Target, the retrovirus-related Pol polyprotein from transposon TNT 1-94 of rosids (possibly a single domain): MKYTKKDTIRQRSIIGNYYHWEMTEEKDIKIQINEYHKLLEDLKSKNLFLPNVFILELLIEKLLENWTNYKKHLKHRHKKISLTDLITHIIIEDANRKECAVAKAKSLATKANVV

Starting binder, a 94-residue minibinder: SSSSESARIERRIRRIARRVAREYLREARLPLSPREKAEAMDEIVERVLRRARAADADDDDFDDLIERIVLRQMPKLHIRLLLAQIDRDADDDD

Backbone model:
């Protein structure tokens, strides 16, 4: 299938936006996963094919640095899971981290009241 | 370790990397000539060898670690090959 120069520029832009996408600590994880889905839909709209292992590996690689231990865990177990399964695991881990942060904040507040 | 053991470890890394990369390229559906495929395989093996220097060959997870390095490097190579293919397709329209 042949493309015009204008289509080529759009294809390059969509590939670049997808490959260089970054997670940030300031955004909620579910919002950022939705951003990833939108980038995948853009690739699909231009008939740009990437194998599932690419899509999984890039998402794992883009997880925040403070998720380092979780990234190691995913790398050992992700061989034949779907993108939906990986996303479910990420959302559960985010919820666990938020719960731990709340518990730690309560503990510190309690310790500050003891003199 | 001896230079003979180091050569054996390197051959093991090359074997794993070529197997994983070949399977990846089959799924990627890129129309590569035999020469282009050979060049891609050589490049990925070199990248993997550089990154596997600290790996412990006696570790039970050694083969899995090498496979993980390959799969992390293949997307980088894939993007370059995909962009090169897009450029070739555009040139045919001129």
């Amino acid at each position: 299938m042949k493309y015009t120069k204008k289509d080529t520029i759009r294809q390059r832009s969509i590939i670049g936006n997808y490959y260089h996408w970054e997670m940030t600590e300031e955004k909620d994880i579910k919002i950022q996963i939705n951003e990833y889905h939108k980038l995948l839909e853009d690739l699909k709209s231009k008939n740009l094919f990437l194998p599932n292992v690419f899509i999984l590996e890039l998402l794992i690689e883009k997880l925040l640095e403070n998720w380092t231990n979780y990234k190691k865990h995913l790398k050992h177990r992700h061989k034949k899971i779907s993108l939906t399964d990986l996303i479910t695991h990420i959302i559960i881990e985010d919820a666990n981290r938020k719960e731990c942060a709340v518990a730690k904040a309560k503990s510190l507040a309690t310790k500050a009241n003891v003199v | 370790s001896s230079s003979s053991e180091s050569a054996r470890i390197e051959r093991r890394i090359r074997r794993i990397a070529r197997r994983v990369a070949r399977e990846y390229l089959r799924e990627a559906r890129l129309p590569l000539s035999p020469r282009e495929k050979a060049e891609a395989m050589d490049e990925i093996v070199e990248r993997v060898l550089r990154r596997a220097r600290a790996a412990d060959a006696d570790d039970d997870d050694f083969d899995d670690l090498i496979e993980r390095i390959v799969l992390r490097q293949m997307p980088k190579l894939h993007i370059r090959l995909l962009l090169a293919q897009i450029d070739r397709d555009a040139d045919d329209d001129d």

The site was largely helical. The binder's third helix crossed a hydrophobic patch formed by target Ile15, Tyr19, Pro51, Val53 and Phe54, then continued past target Thr8, Gln11 and Arg12. Binder Tyr24, in the first helix, and Arg29, in a loop, met the edge of the patch. All structures were predicted, and all binding outcomes were computed from them, not measured. Each round was compared with the best design so far, called the reference, which was initially the starting binder.

## Round 1

L83K made predicted binding much weaker. In the third helix, binder Leu83 had rested against target Arg12 and Ile15, whereas lysine found no consistent partner. A positive side chain probably suited neither the hydrophobic isoleucine nor the like-charged arginine.

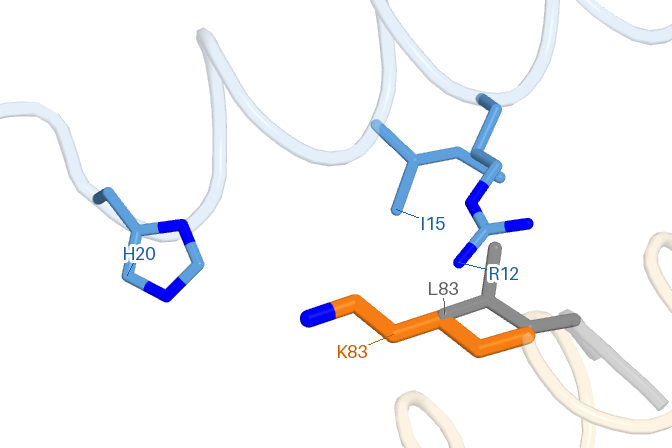
L83K beside target Arg12, Ile15 and His20, with the old side chain gray, the new one orange and target residues blue. Here and below, any dashes link polar atoms that lie close in one sampled model; the text follows the consensus of the predictions, so the two can differ.

## Round 2

H78A was predicted to impair binding severely. Binder His78, in the third helix, had covered target Pro51 and Phe54, and the variant could not be docked reliably. Shrinking the ring to a methyl group may have left a gap that the unchanged neighbors could not fill.

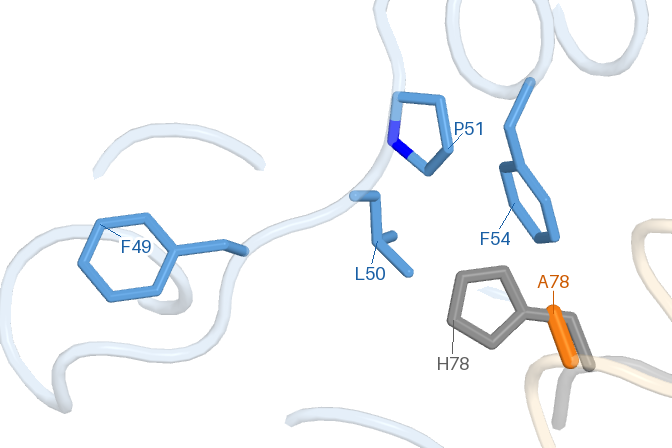
H78A with target Phe49, Leu50, Pro51 and Phe54.

## Round 3

E67R was inferior by the score. Binder Glu67, in the third helix, had only grazed target Lys79, and arginine made no lasting contact. Reversing the charge near a lysine may have been unfavorable, even though binder Tyr24, Ala28 and Asp64 gained contacts.

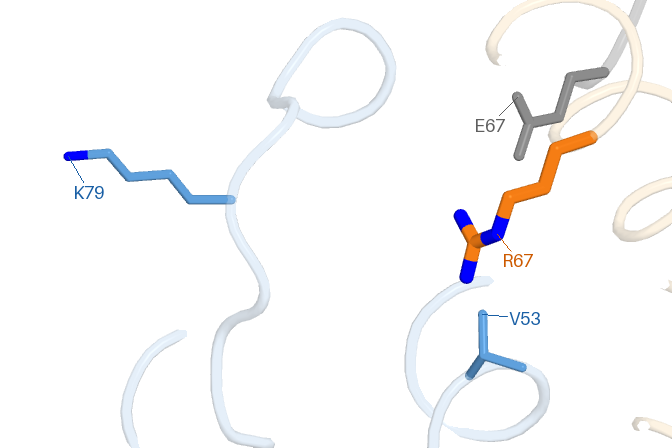
E67R with target Val53 and Lys79.

## Round 4

The R29P variant was expected to be a weaker binder. Both the old and new loop residues lay against target Phe49, so the contacts did not explain the decline. Proline may have restricted the loop's backbone.

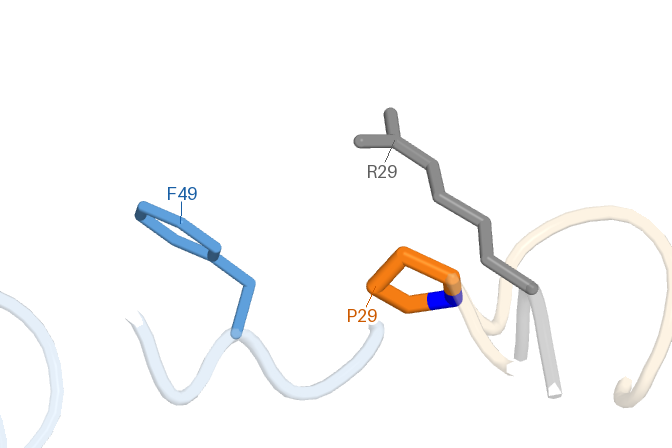
R29P with target Phe49.

## Round 5

With A90E, predicted binding was weaker. Late in the third helix, the glutamate kept the alanine's contact with target Thr8 and added a salt bridge to target Arg12. These contacts did not account for the loss, although binder Asp87 already paired with that arginine and a second acid may have offered little.

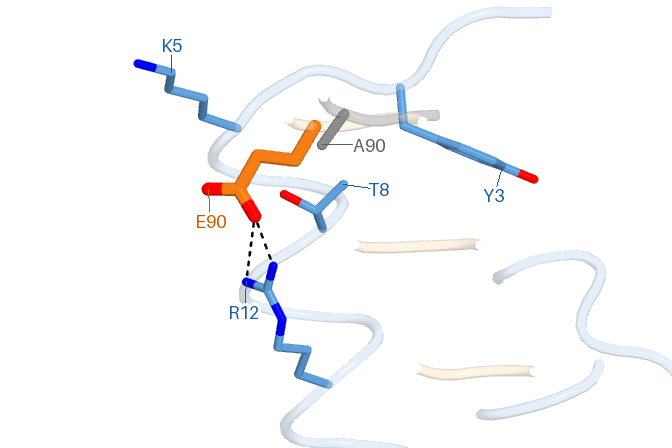
A90E with target Tyr3, Lys5, Thr8 and Arg12.

## Round 6

E67R + K76E + I79M + A90D was far inferior by the score. No trustworthy complex emerged from these third-helix mutations. Binder Ile79 had been central, touching target Ile15, Tyr19 and Phe54, and Ala90 had met target Thr8, while Glu67 and Lys76 were marginal. Flexible methionine may have fitted the patch less well, but E67R had already been unfavorable alone.

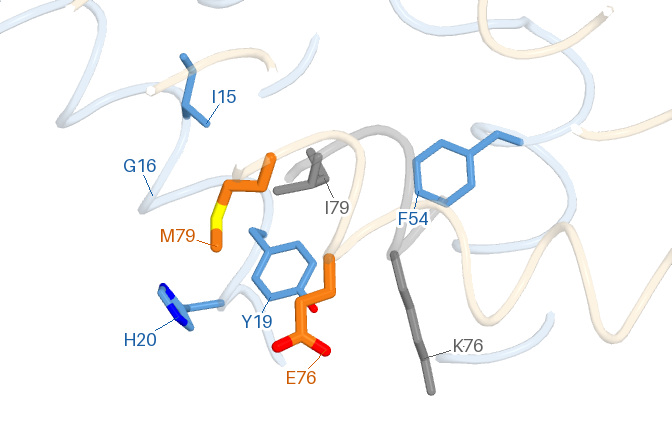
I79M and K76E with target Ile15, Gly16, Tyr19, His20 and Phe54.

## Round 7

Y24F + E27K + R68Q + K76L was predicted to impair binding greatly. The binding mode became too uncertain to read new contacts. Only binder Tyr24 had been well engaged, against target Pro51 and Val53. The mutations removed its hydroxyl and altered three peripheral charges, and their effects could not be separated.

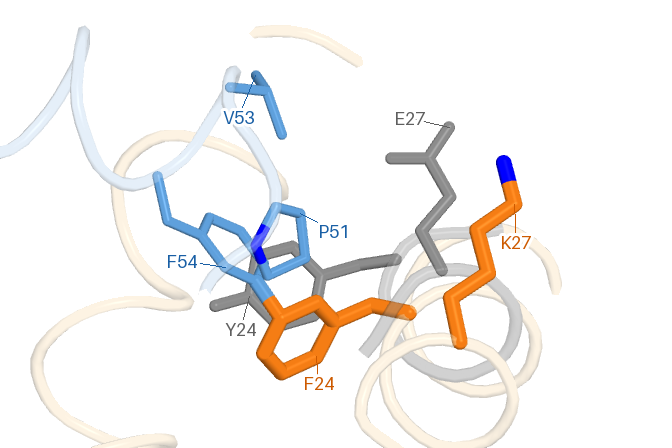
Y24F and E27K with target Pro51, Val53 and Phe54.

## Round 8

E67M + L82M + L83G + I86V gave much weaker predicted binding. The binder shifted, and its Met82 reached target Gln11 and Leu48 as well as Ile15. However, binder Gly83 lost the leucine's packing on target Arg12 and Ile15, Val86 kept target Thr8 but not Gln11, and Met67 merely brushed target Glu57. Binder Ile79 also left target Phe54. Glycine, which lacks a side chain and destabilizes helices, was a plausible contributor.

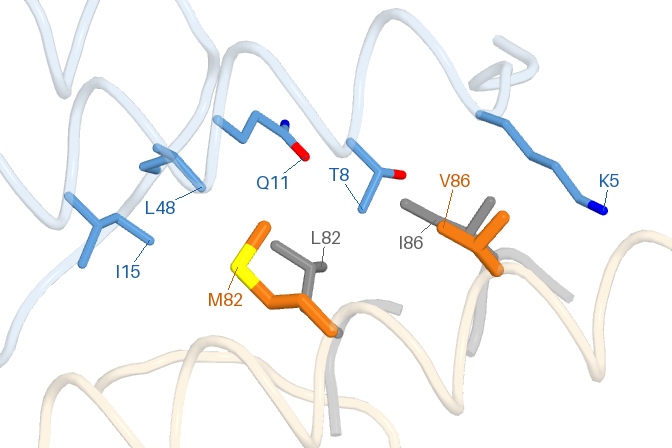
I86V and L82M with target Lys5, Thr8, Gln11, Ile15 and Leu48, the old binder superposed on the new pose.

## Round 9

The R29W variant was expected to be a far weaker binder. The arginine had leaned on target Phe49, but with tryptophan the binder had no dependable placement. An aromatic neighbor thus did not guarantee that a ring would help, and the loop may have accommodated the rigid indole poorly.

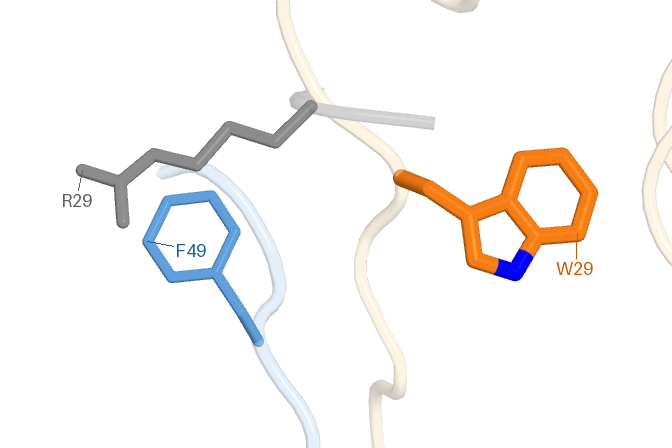
R29W with target Phe49, the variant superposed on the earlier design's pose.

## Round 10

R72Q + L83K + I86L + A90T was inferior by the score. Binder Gln72 replaced a like-charge approach to target Lys75 with a hydrogen bond to its backbone. Binder Thr90 hydrogen-bonded to target Arg12, and Leu86 packed against target Gln11 and Arg12 instead of Thr8 and Gln11. Binder Lys83 again lacked a partner. The decline was smaller than with L83K alone, suggesting partial compensation by the other mutations.

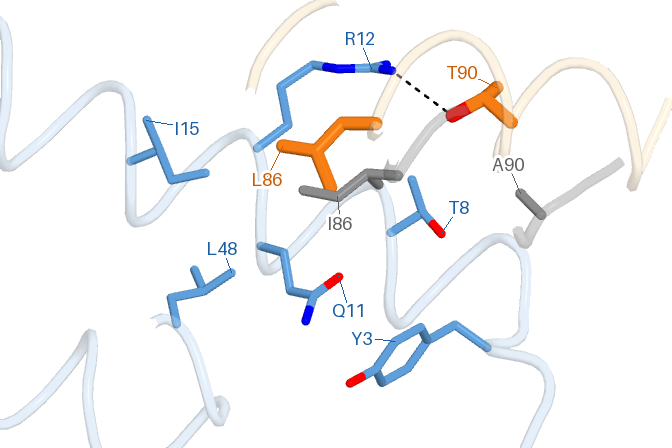
I86L and A90T with target Tyr3, Thr8, Gln11, Arg12, Ile15 and Leu48.

## Round 11

For L71W + L83Y + D87S + D92N, predicted binding was much weaker. Binder Trp71 added target Glu57 to its Val53 contact, and Tyr83 kept the leucine's partners while hydrogen-bonding to the backbone of target Arg12. However, binder Ser87 gave up the salt bridge to that arginine, Asn92 lost a faint contact with target Lys2, and Arg29 left target Phe49. The lost charge pair or the added bulk could have been responsible.

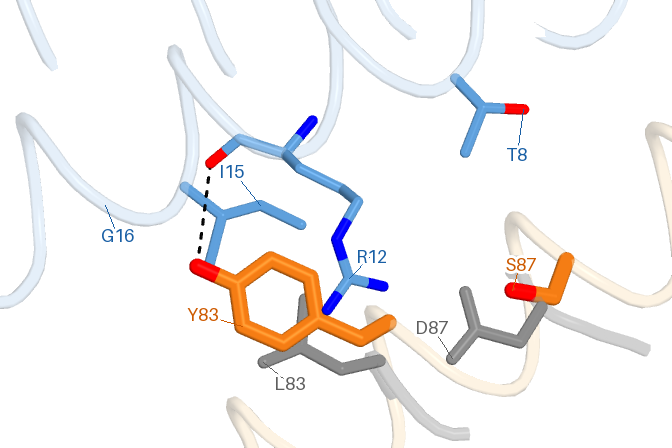
L83Y and D87S with target Thr8, Arg12, Ile15 and Gly16.

## Round 12

D64E + R68E + H78W + D93G was predicted to impair binding. Binder Trp78 kept target Phe54 and exchanged Pro51 for Leu50. Binder Glu64 lost the aspartate's salt bridge to target Lys79, Gly93 largely withdrew from target Lys2, and position 68 remained marginal. Weaker peripheral contacts may have contributed, but no mutation was isolated.

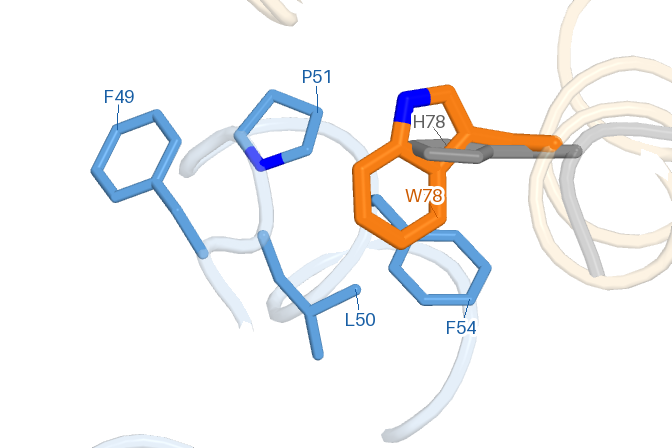
H78W with target Phe49, Leu50, Pro51 and Phe54.

## Round 13

D64F made predicted binding stronger. Early in the binder's third helix, a salt bridge to target Lys79 gave way to packing along target Lys75, His76, Arg77 and His78. Charged and polar residues also offer carbon-rich surfaces, and covering these with a ring was probably worth more than the ion pair. This variant became the reference.

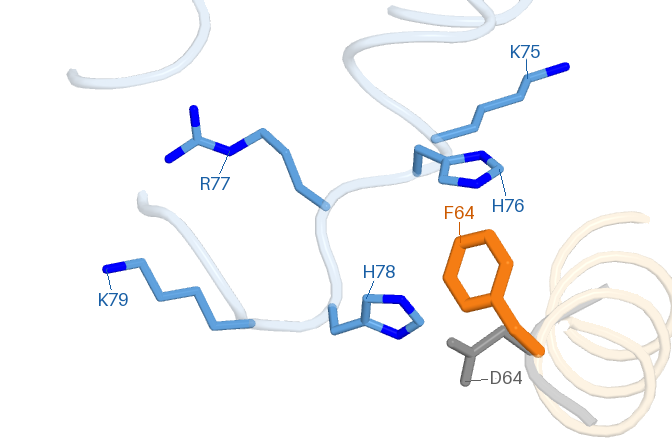
D64F with target Lys75, His76, Arg77, His78 and Lys79.

## Round 14

Y24I + F64H + R68N + D89Q was far inferior by the score. Binder His64 retained only target His78 from the phenylalanine's broad footprint, and Asn68 lost the salt bridge to target Glu57 that arginine made in the reference. Binder Ile24 traded target Pro51 for Phe54, and Gln89 reached target Tyr3. Binder Ile79 and Leu83 also lost hydrophobic contacts, so the damage appeared widely spread.

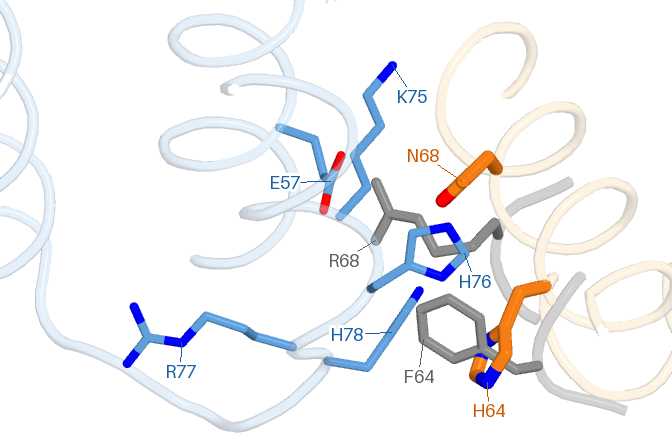
F64H and R68N with target Glu57, Lys75, His76, Arg77 and His78.

## Round 15

L71F was predicted to impair binding sharply. In the middle of the binder's third helix, phenylalanine touched target Val53 and Glu57, just as leucine had. The contacts left the loss unexplained, though the ring may have fitted poorly with the binder in this position.

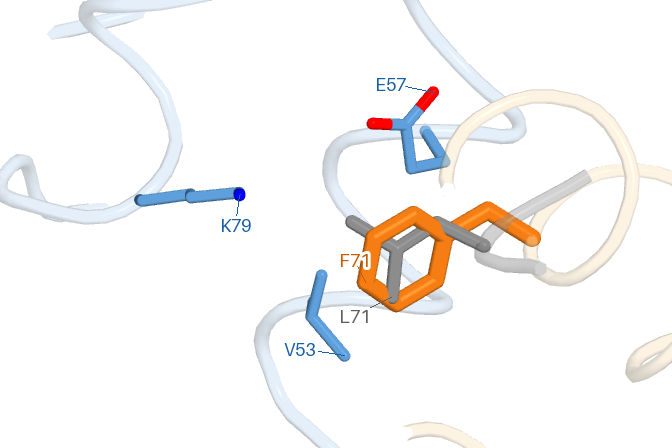
L71F with target Val53, Glu57 and Lys79.

## Round 16

The A7P + L71F + P75M + H78A variant was expected to be a stronger binder. The binder moved, and its Phe71 now lay on target Glu57, Leu58 and Glu61. Binder Met75 reached target Tyr18 and Tyr19 as well as Phe54, the proline's only partner. Binder Ala78 kept target Phe54 but lost Leu50 and Pro51, while Pro7, in the first helix, stayed clear of the target. Binder Ala28 took up target Pro51, and Arg29 left target Phe49.

L71F and H78A had each been very unfavorable without the others, so their effects apparently depended on context. Replacing a helix-bending proline with a long hydrophobic residue may have enabled the new fit, but P75M was never tested alone. All four mutations were carried into the reference.

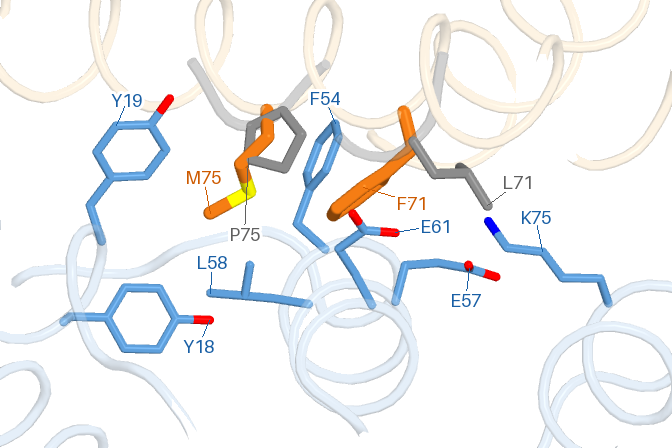
L71F and P75M with target Tyr18, Tyr19, Phe54, Glu57, Leu58, Glu61 and Lys75, the old binder superposed on the new pose.

## Round 17

K76E + I86V + D87P + D94R left predicted binding essentially unchanged. Binder Pro87 replaced the salt bridge to target Arg12 with packing on target Tyr3 and Thr8, and Val86 exchanged target Leu48 for Arg12. Binder positions 76 and 94 contributed little before or after. Gains and losses may have canceled, and the reference was retained.

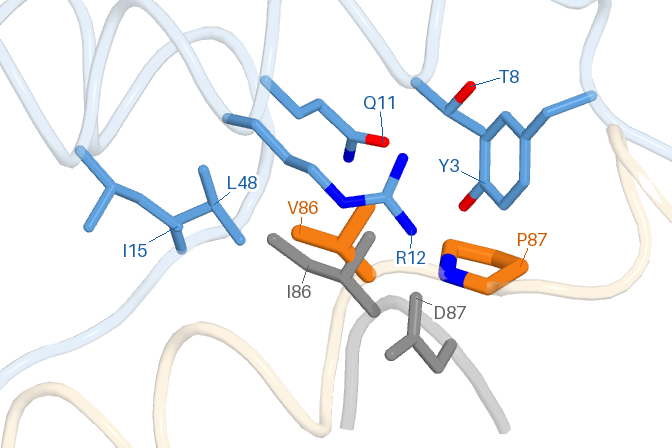
I86V and D87P with target Tyr3, Thr8, Gln11, Arg12, Ile15 and Leu48.

## Final design and target preferences

The best design came from round 16 and carried A7P + D64F + L71F + P75M + H78A. Its interface was confidently modelled, and its predicted binding was far stronger than at the start.

Final binder: SSSSESPRIERRIRRIARRVAREYLREARLPLSPREKAEAMDEIVERVLRRARAADADDDDFDFLIERIVFRQMMKLAIRLLLAQIDRDADDDD

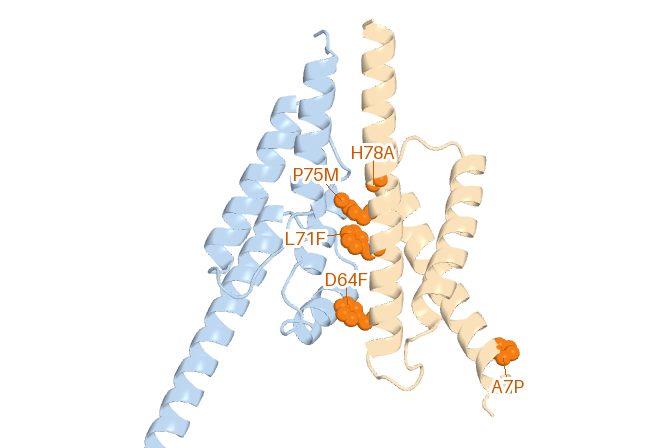
The final complex, with the target pale blue, the binder pale orange and side chains that differ from the start as orange spheres.

The predictions favored a long hydrophobic face on the binder's third helix. Binder Met74, Met75 and the small Ala78 gathered around target Phe54, with Ala28 and Leu30 joining from the first helix and loop. Binder Met75 and Ile79 covered target Tyr19, the aliphatic Ile79, Leu82 and Leu83 covered target Ile15, and Ile86 met target Thr8, Gln11 and Leu48.

Aromatic rings suited the long polar side chains farther along the site. Binder Phe64, the only mutation favorable alone, finally lay on target Thr68, Lys71, Lys72 and Lys75. Binder Phe71 and Tyr24 both met target Glu57. Complementary charges lined the edges, pairing binder Asp61 with target Lys72, binder Arg68 and Arg72 with target Glu61, and binder Asp87 with target Arg12, although that last pair appeared replaceable.

On the binder, the predictions argued against lysine at 83, arginine at 67, glutamate at 90, and proline or tryptophan at 29. They favored Phe71 and Ala78 only within the combination that included Met75 and repositioned the binder, so neighboring positions were best judged together.